The target is a PRD domain protein from Lactobacillus.

Target sequence: MWSFLMQKQTKNKLNMLLQAGKINDLDVEFLNEIDNDLSKYDDGNKEEMLLIHVAMTISRQRNNEMIDVMPADLWQQIENKPVFQRAKQYWLEKKAKSPIILSKDEDQYIIMHIVNVLSKGGH

Starting nanobody, numbered sequentially along its chain: AVQLQASGGGFVQPGGSLRLSCAASGFDFRLLYFGWFRQAPGKEREFVSAISGREGRTYYADSVKGRFTISRDNSKNTVYLQMNSLRAEDTATYYCAAKLYGGPLSPEQELYMYWGQGTQVTVSS

Predicted complex (target, then binder):
Amino acid sequence: MWSFLMQKQTKNKLNMLLQAGKINDLDVEFLNEIDNDLSKYDDGNKEEMLLIHVAMTISRQRNNEMIDVMPADLWQQIENKPVFQRAKQYWLEKKAKSPIILSKDEDQYIIMHIVNVLSKGGH
Amino acid sequence: AVQLQASGGGFVQPGGSLRLSCAASGFDFRLLYFGWFRQAPGKEREFVSAISGREGRTYYADSVKGRFTISRDNSKNTVYLQMNSLRAEDTATYYCAAKLYGGPLSPEQELYMYWGQGTQVTVSS
Repeated sequence: MWSFLMQKQTKNKLNMLLQAGKINDLDVEFLNEIDNDLSKYDDGNKEEMLLIHVAMTISRQRNNEMIDVMPADLWQQIENKPVFQRAKQYWLEKKAKSPIILSKDEDQYIIMHIVNVLSKGGH
Repeated sequence: AVQLQASGGGFVQPGGSLRLSCAASGFDFRLLYFGWFRQAPGKEREFVSAISGREGRTYYADSVKGRFTISRDNSKNTVYLQMNSLRAEDTATYYCAAKLYGGPLSPEQELYMYWGQGTQVTVSS
């Protein structure tokens, strides 16, 4: 059961993955924990992308699917953000609670999404 | 949120050509993979083509391979589907869709989280 605080559009997209068997009920609990921690920092758009990406990461890991290497120039921009160390620390701690072991290859992308959520909104 | 705007559909005779466009906004375009899907009346939506982000790898359904070309223009944040040698069976509503970076270029529509509205392609004499 998805968190009541999660936006309806986000719930609908995550439910498609659940119904397709790409994620399961333990993954739902994990995603709800991330939503509870981070929803207050964003008006919803950036957090939705984070939650969907984490769900897709879980799906990829269960299917032994690869992810493309993050562009080095983009990663340098992310590393230079004021919230980078906070985002990195959050993910490394939260990752340990995942229902499935998640590949290090995903860390940069997930940290990028967390940076986007924690960064002051443009408007 | 990622927003997708598909356009370029129309009426064309068999053997003709059309180019569909899908303009994307709301996220870094380089980090999106794109797909084209289509749905004919009374049929399930089916995969047509996909393109990866940085490397520009492409994948095509067998039914369109050699006739359709997917491409992307990162300077215009736009994905294209060039459709040549059109046939009556290509008549459908065409949808562009996007997914976040990574994963397979495959027909699994559940992996595409963002969808544009359709644009109609009608191939008829």

All structures and outcomes here are computed predictions, and none has been measured in the laboratory.

## Step 1: G103T

The binder's G103, in CDR3, shares a backbone hydrogen bond with target M66. What happens when G103T gives it a side chain?

The predicted effect is negative, so the starting design remains the parent sequence, the best so far and the base for the next mutation. Threonine only grazes target M56 and R60, the hydrogen bond disappears, and contacts with target E65 and A20 are lost. A branched side chain may disturb the way this loop lies.

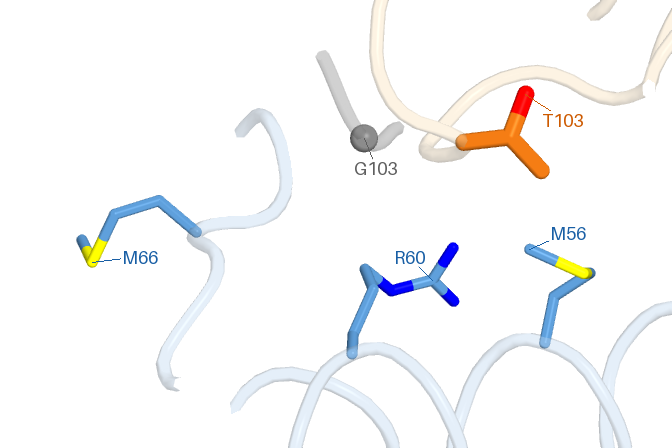
G103T beside target M56, R60 and M66, with the old side chain gray, the new one orange and target residues blue. The close-ups each come from a single predicted structure, whose polar contacts are dashed; the text follows the consensus of the predictions, so the two can differ.

## Step 2: K99I/P104R

In CDR3, K99 has no regular partner on the target, while P104 rests against target E65. How does K99I/P104R fare?

Its predicted effect is positive, and both mutations enter the parent sequence. I99 lightly brushes target M56, and R104 does the same to target M66. Binder Y114 gains a hydrogen bond to target E48, while binder L100 loses target H53. The benefit may be indirect, and neither mutation can be credited alone.

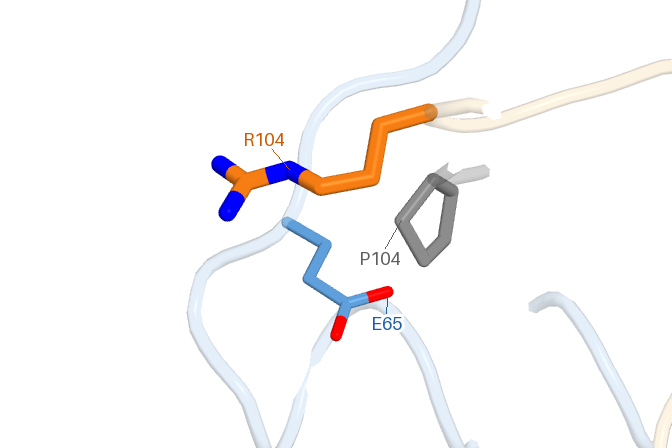
P104R with target E65.

## Step 3: L100F/E110I

Binder L100 lies against target M49 and I52, and E110, also in CDR3, against target A20. What comes of adding hydrophobic surface with L100F/E110I?

The pair has a negative predicted effect and is dropped. F100 shifts to target H53, Y109, M112 and H113, while I110 finds no lasting partner. Binder Y33 loses its hydrogen bond to target D68, and binder E108 its salt bridge to target K22. These polar losses may outweigh the ring's new packing.

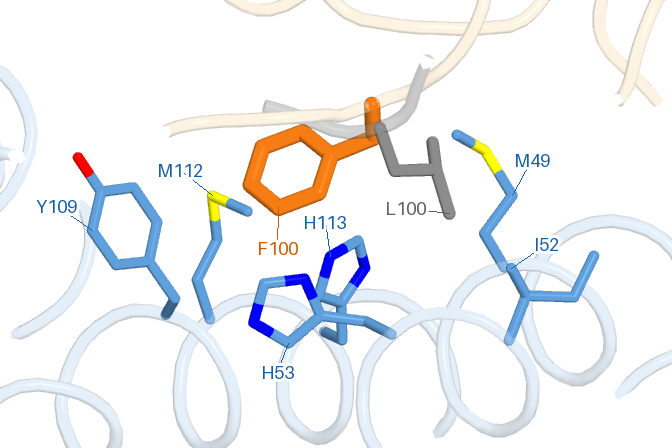
L100F among target M49, I52, H53, Y109, M112 and H113.

## Step 4: G102L/L111D

In CDR3, G102 skims target R60 and I67, and L111 leans on target K22 and M56. Does G102L/L111D help or hurt?

The predicted effect is negative, and neither mutation is kept. Yet L102 reaches target Y109, and D111 forms a salt bridge with target K22 while still touching M56. The contacts do not explain this result.

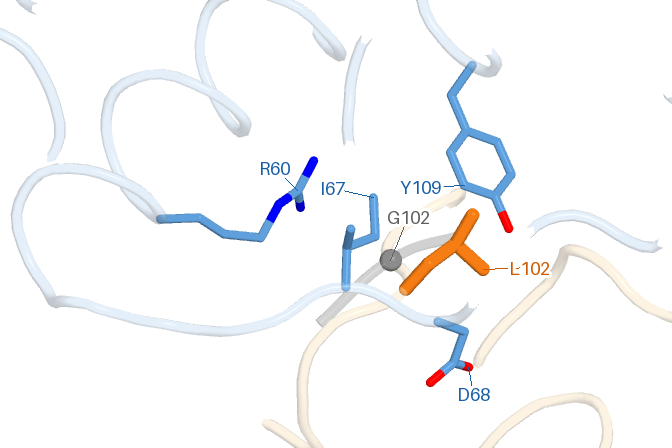
G102L near target R60, I67, D68 and Y109.

## Step 5: E110L

Binder E110 touches target A20, a small nonpolar residue. What should we expect from E110L alone?

The predicted effect comes out negative, so glutamate stays. Leucine makes no consistent contact, and binder E108 and L111 both let go of target K22, although some contacts form elsewhere. Glutamate may help position this stretch of CDR3 beside the positively charged lysine.

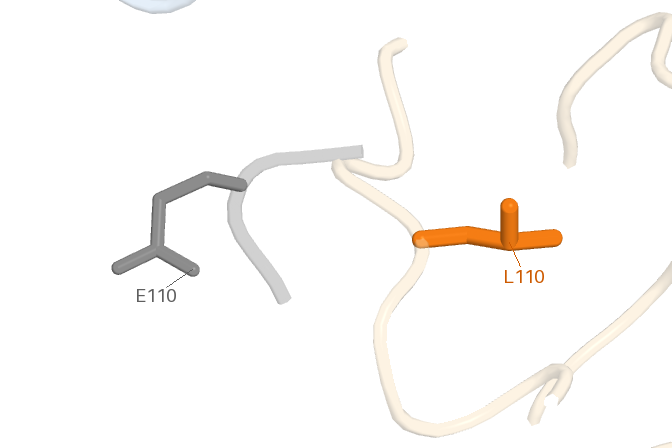
E110L, with the old binder overlaid on the new pose and no target residue near enough to draw.

## Step 6: E110F

And if an aromatic ring replaces the same glutamate next to target A20, as in E110F?

Here the predicted effect is strongly negative, and the mutation is discarded. The binder cannot be placed reliably, so there are no new contacts to read. All the hydrophobic replacements tried here have fared poorly, which suggests that the position suits a polar or acidic residue.

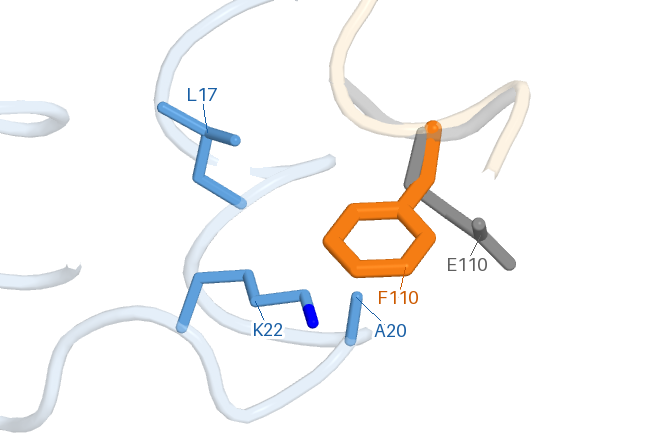
E110F superimposed on the earlier design's pose, with target L17, A20 and K22.

## Step 7: R30L/Y101S/M113D

R30, in CDR1, forms a salt bridge with target D73. In CDR3, Y101 contacts target H53, Y109 and M112 and hydrogen-bonds to target H113, while binder M113 nestles against target K13, L17 and I52. Where does R30L/Y101S/M113D take the design?

The predicted effect is large and negative, leaving the parent sequence as it was. No dependable complex emerges. Removing a salt bridge and putting a charge beside nonpolar residues are plausible costs, but the three mutations cannot be separated.

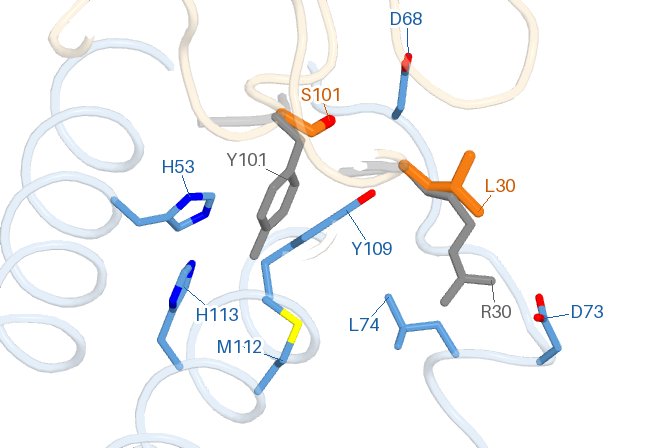
Y101S and R30L overlaid on the earlier design's pose, with target H53, D68, D73, L74, Y109, M112 and H113.

## Step 8: L31E

L31, in CDR1, sits against target L74 and M112. How does the interface respond to L31E?

With a strongly negative predicted effect, so leucine is retained. The binder's placement becomes uncertain. Probably a carboxylate would have to shed water to enter this nonpolar patch, with no opposite charge to compensate.

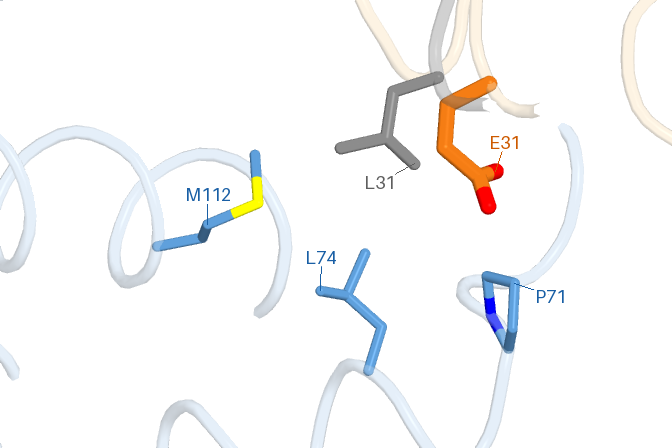
L31E with target P71, L74 and M112.

## Step 9: G26N/R30P/E108R

G26, in CDR1, just reaches target M49, while binder R30 and E108 form salt bridges with target D73 and K22, respectively. What does G26N/R30P/E108R do?

Its predicted effect is strongly negative, and the set is rejected. The modelled complex is too uncertain to inspect. Neither salt bridge could persist, and proline might distort CDR1, though the share of each mutation is unknown.

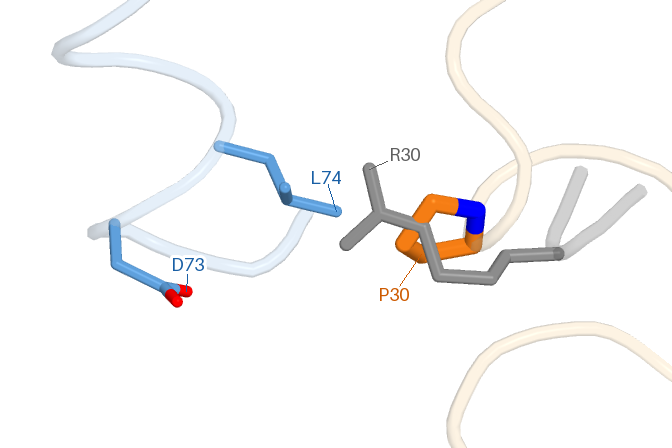
R30P beside target D73 and L74.

## Step 10: Y33R

Y33, in CDR1, hydrogen-bonds to target D68. What if Y33R offers that aspartate an opposite charge?

The predicted effect is negative, and arginine is not adopted. It does form a salt bridge with target D68, so the contacts alone give no explanation. Perhaps the bridge fails to repay the cost of desolvating and ordering a long, charged side chain.

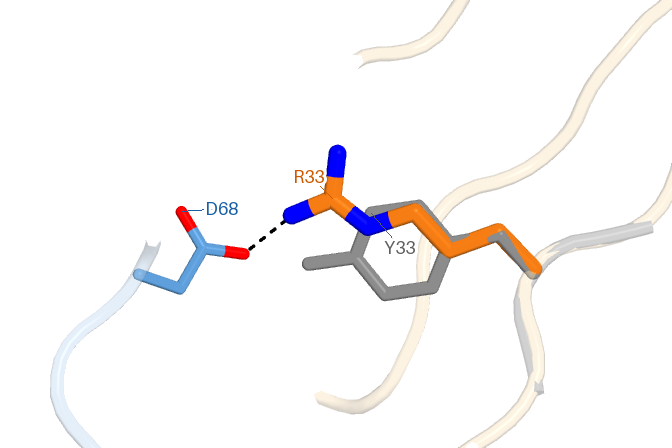
Y33R with target D68.

## Step 11: M113I

Binder M113 spans target K13, L17 and I52. M113I keeps it hydrophobic but changes its shape. Which way does that go?

The swap has a negative predicted effect, and methionine stays. Isoleucine holds on to target K13 and I52 but misses L17, probably because it is shorter and less flexible.

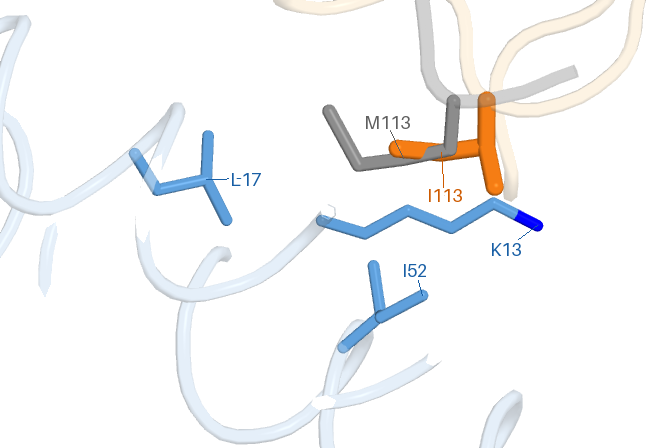
M113I among target K13, L17 and I52.

## Step 12: F27K/I99L/L100Y

F27, in CDR1, presses against target M49 and H113. Binder I99 grazes target M56, and binder L100 meets target M49 and I52. What follows from F27K/I99L/L100Y?

A strongly negative effect is predicted, and all three are set aside. No trustworthy arrangement of the two proteins is found. Bringing a charge and a hydroxyl to the nonpolar surface around target M49 may be responsible.

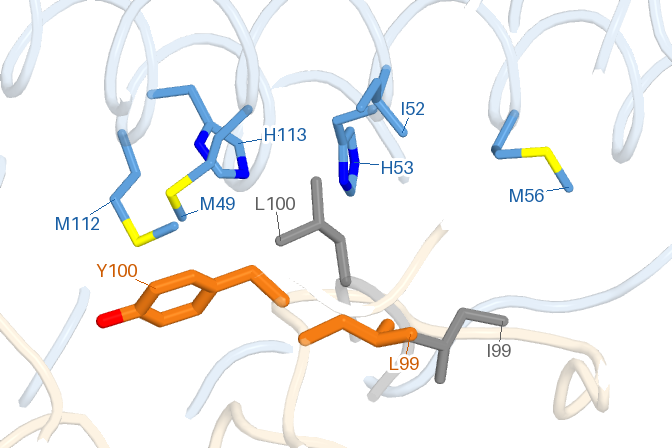
L100Y and I99L with target M49, I52, H53, M56, M112 and H113.

## Step 13: Y33N/E55G/G102P

Binder Y33 still hydrogen-bonds to target D68, E55 in CDR2 has no stable contact, and binder G102 skims target R60 and I67. How does Y33N/E55G/G102P compare with the parent sequence?

The predicted effect is positive, and all three are carried forward. N33 and G55 make no sustained contact, but P102 settles against target I67 and Y109. Binder Y101 now touches and hydrogen-bonds to target D68, and the backbone of binder A1 bonds to target N45. Proline may stiffen CDR3 in a useful shape, though this step does not isolate it.

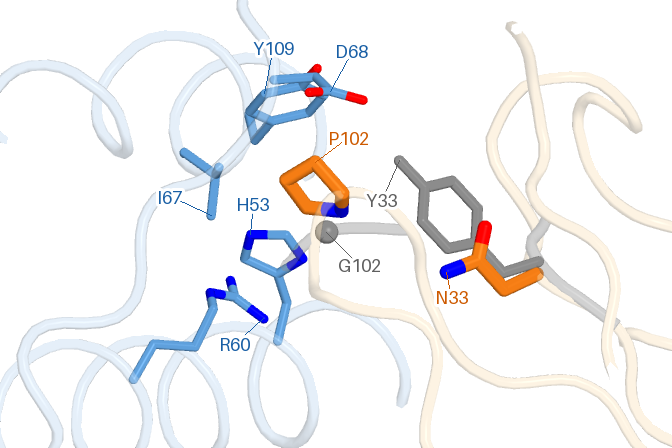
G102P and Y33N with target H53, R60, I67, D68 and Y109.

## Step 14: L100F

Binder L100 now contacts target M49, I52 and H53. What does L100F do on its own?

The predicted effect is negative, so leucine keeps its place. The ring retains target M49 and H53 but loses I52, and binder A1 loses its bond to target N45. Branched leucine seems to fit this helical surface better than a larger, flat ring.

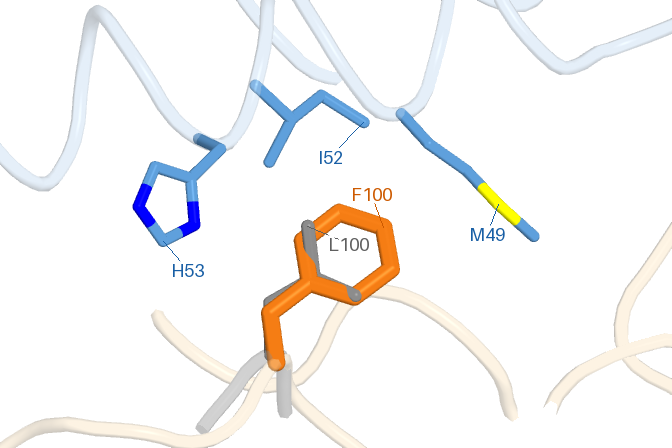
L100F with target M49, I52 and H53.

## Step 15: P102G

Binder P102 rests on target I67 and Y109. What happens if P102G restores the original glycine?

Reverting has a negative predicted effect, and proline remains. Glycine makes a backbone hydrogen bond to target R60 but gives up the packing. This isolates a contribution from proline, probably through its ring contacts, its rigidity or both.

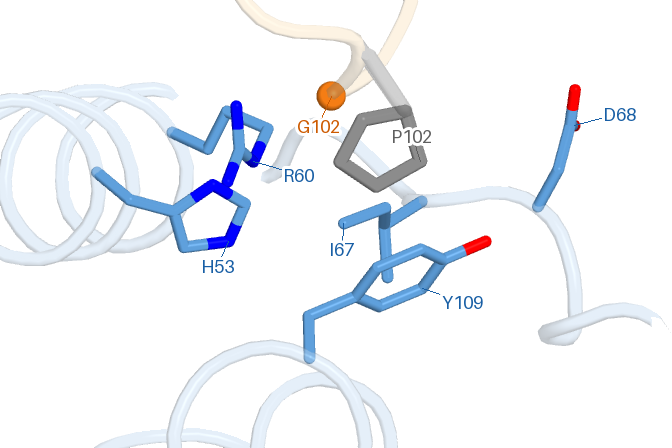
P102G near target H53, R60, I67, D68 and Y109.

## Step 16: F27S

The ring of binder F27 covers target M49 and H113. How does the small, polar side chain of F27S do there?

The effect is predicted to be negative, and phenylalanine is kept. Serine has no persistent contact. Binder L100 also loses target I52, and binder Y101 its hydrogen bond to target D68. New contacts elsewhere apparently cannot replace the aromatic anchor.

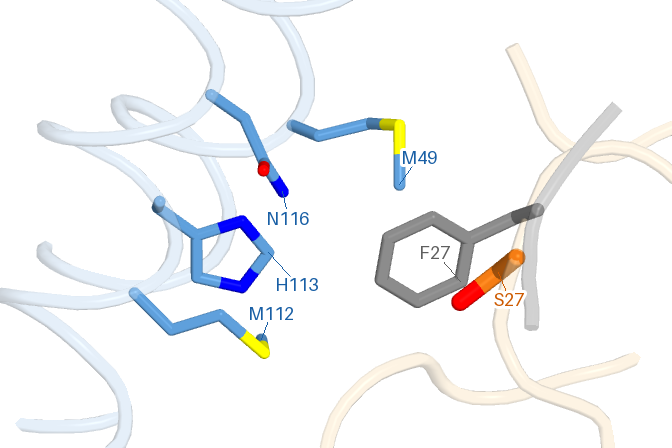
F27S with target M49, M112, H113 and N116.

## Step 17: G103D

Binder G103 now lies in faint contact with target R60 and I67. What does an acidic side chain, G103D, bring?

It brings a negative predicted effect, and glycine stays. The aspartate ends up near target D68, which loses its hydrogen bond with binder Y101. Charge repulsion is a likely cause, and since threonine also fared poorly, the loop may need glycine's small size or backbone freedom.

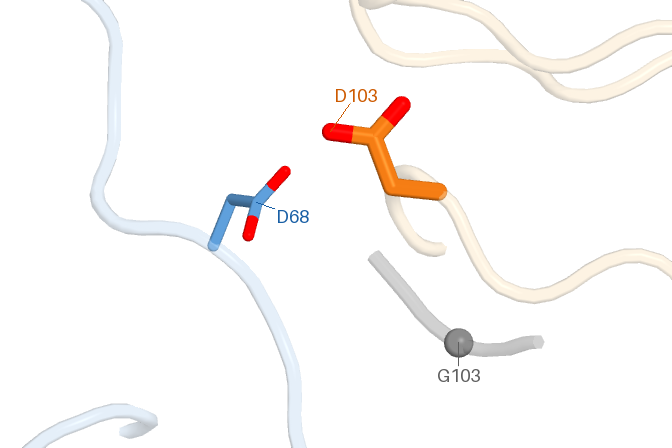
G103D near target D68, with the old binder overlaid on the new pose.

## Step 18: Y101G

Binder Y101 lies against target D68 and hydrogen-bonds to it. What happens when Y101G removes the side chain altogether?

The predicted effect is strongly positive, and the mutation joins the parent sequence. Glycine only brushes target H53, R60 and I67, and binder I99 loses target M56. In CDR1, however, F27 gains target M112, while R30 and L31 both gain target P71. Removing the bulky ring may let the binder sit more snugly. Serine is small too, but its companions in step 7 could have masked any benefit.

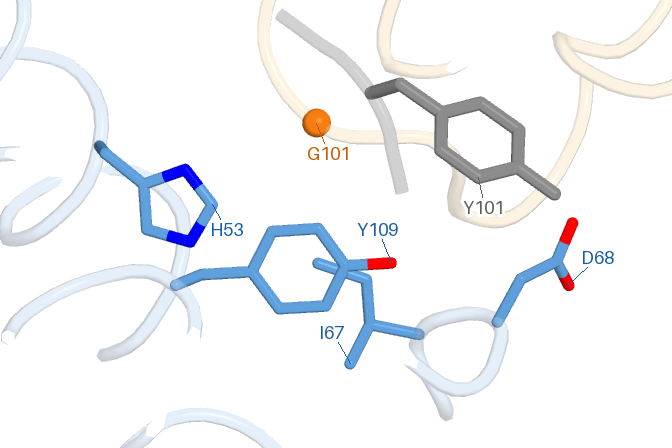
Y101G with target H53, I67, D68 and Y109.

## What this target wants

The best design overall carries Y33N/E55G/K99I/Y101G/G102P/P104R. Relative to the start, the combined predicted effect is strongly positive, and the interface is modelled with confidence.

Final sequence: AVQLQASGGGFVQPGGSLRLSCAASGFDFRLLNFGWFRQAPGKEREFVSAISGRGGRTYYADSVKGRFTISRDNSKNTVYLQMNSLRAEDTATYYCAAILGPGRLSPEQELYMYWGQGTQVTVSS

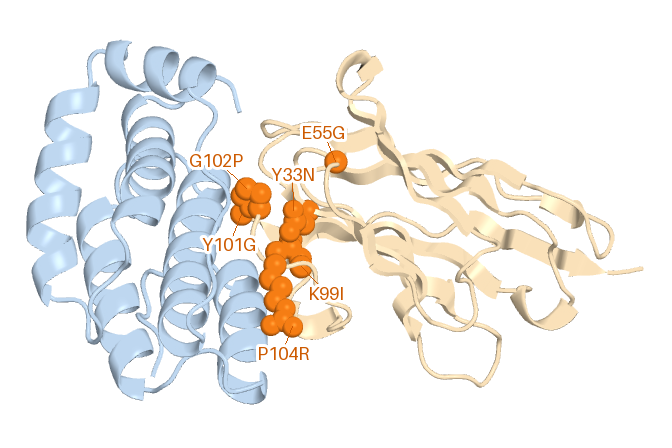
The whole final complex, with the target pale blue, the binder pale orange and side chains that differ from the start as orange spheres.

The predictions favor well-fitted hydrophobic side chains against the target's helices. Aromatic F27 covers target M49, M112 and H113, and binder L31 meets target P71, L74, Y109 and M112. Leucine is preferred at binder position 100, beside target M49, I52 and H53, and methionine at 113, where it reaches target L17.

Around this core, they favor keeping complementary charges: binder R30 with target D73, binder R57 with target D68, and binder E108 with target K22, along with glutamate at binder position 110. At binder positions 101 to 103 they favor a compact glycine, proline, glycine stretch, whose proline lies against target I67 and Y109 and shares a backbone hydrogen bond with target D68.

They disfavor polar or charged replacements for the hydrophobic anchors, rings at binder position 100, tyrosine at 101, added side chains at 103 and hydrophobic residues at 110. Against this target, a close fit appears to count for more than an extra salt bridge.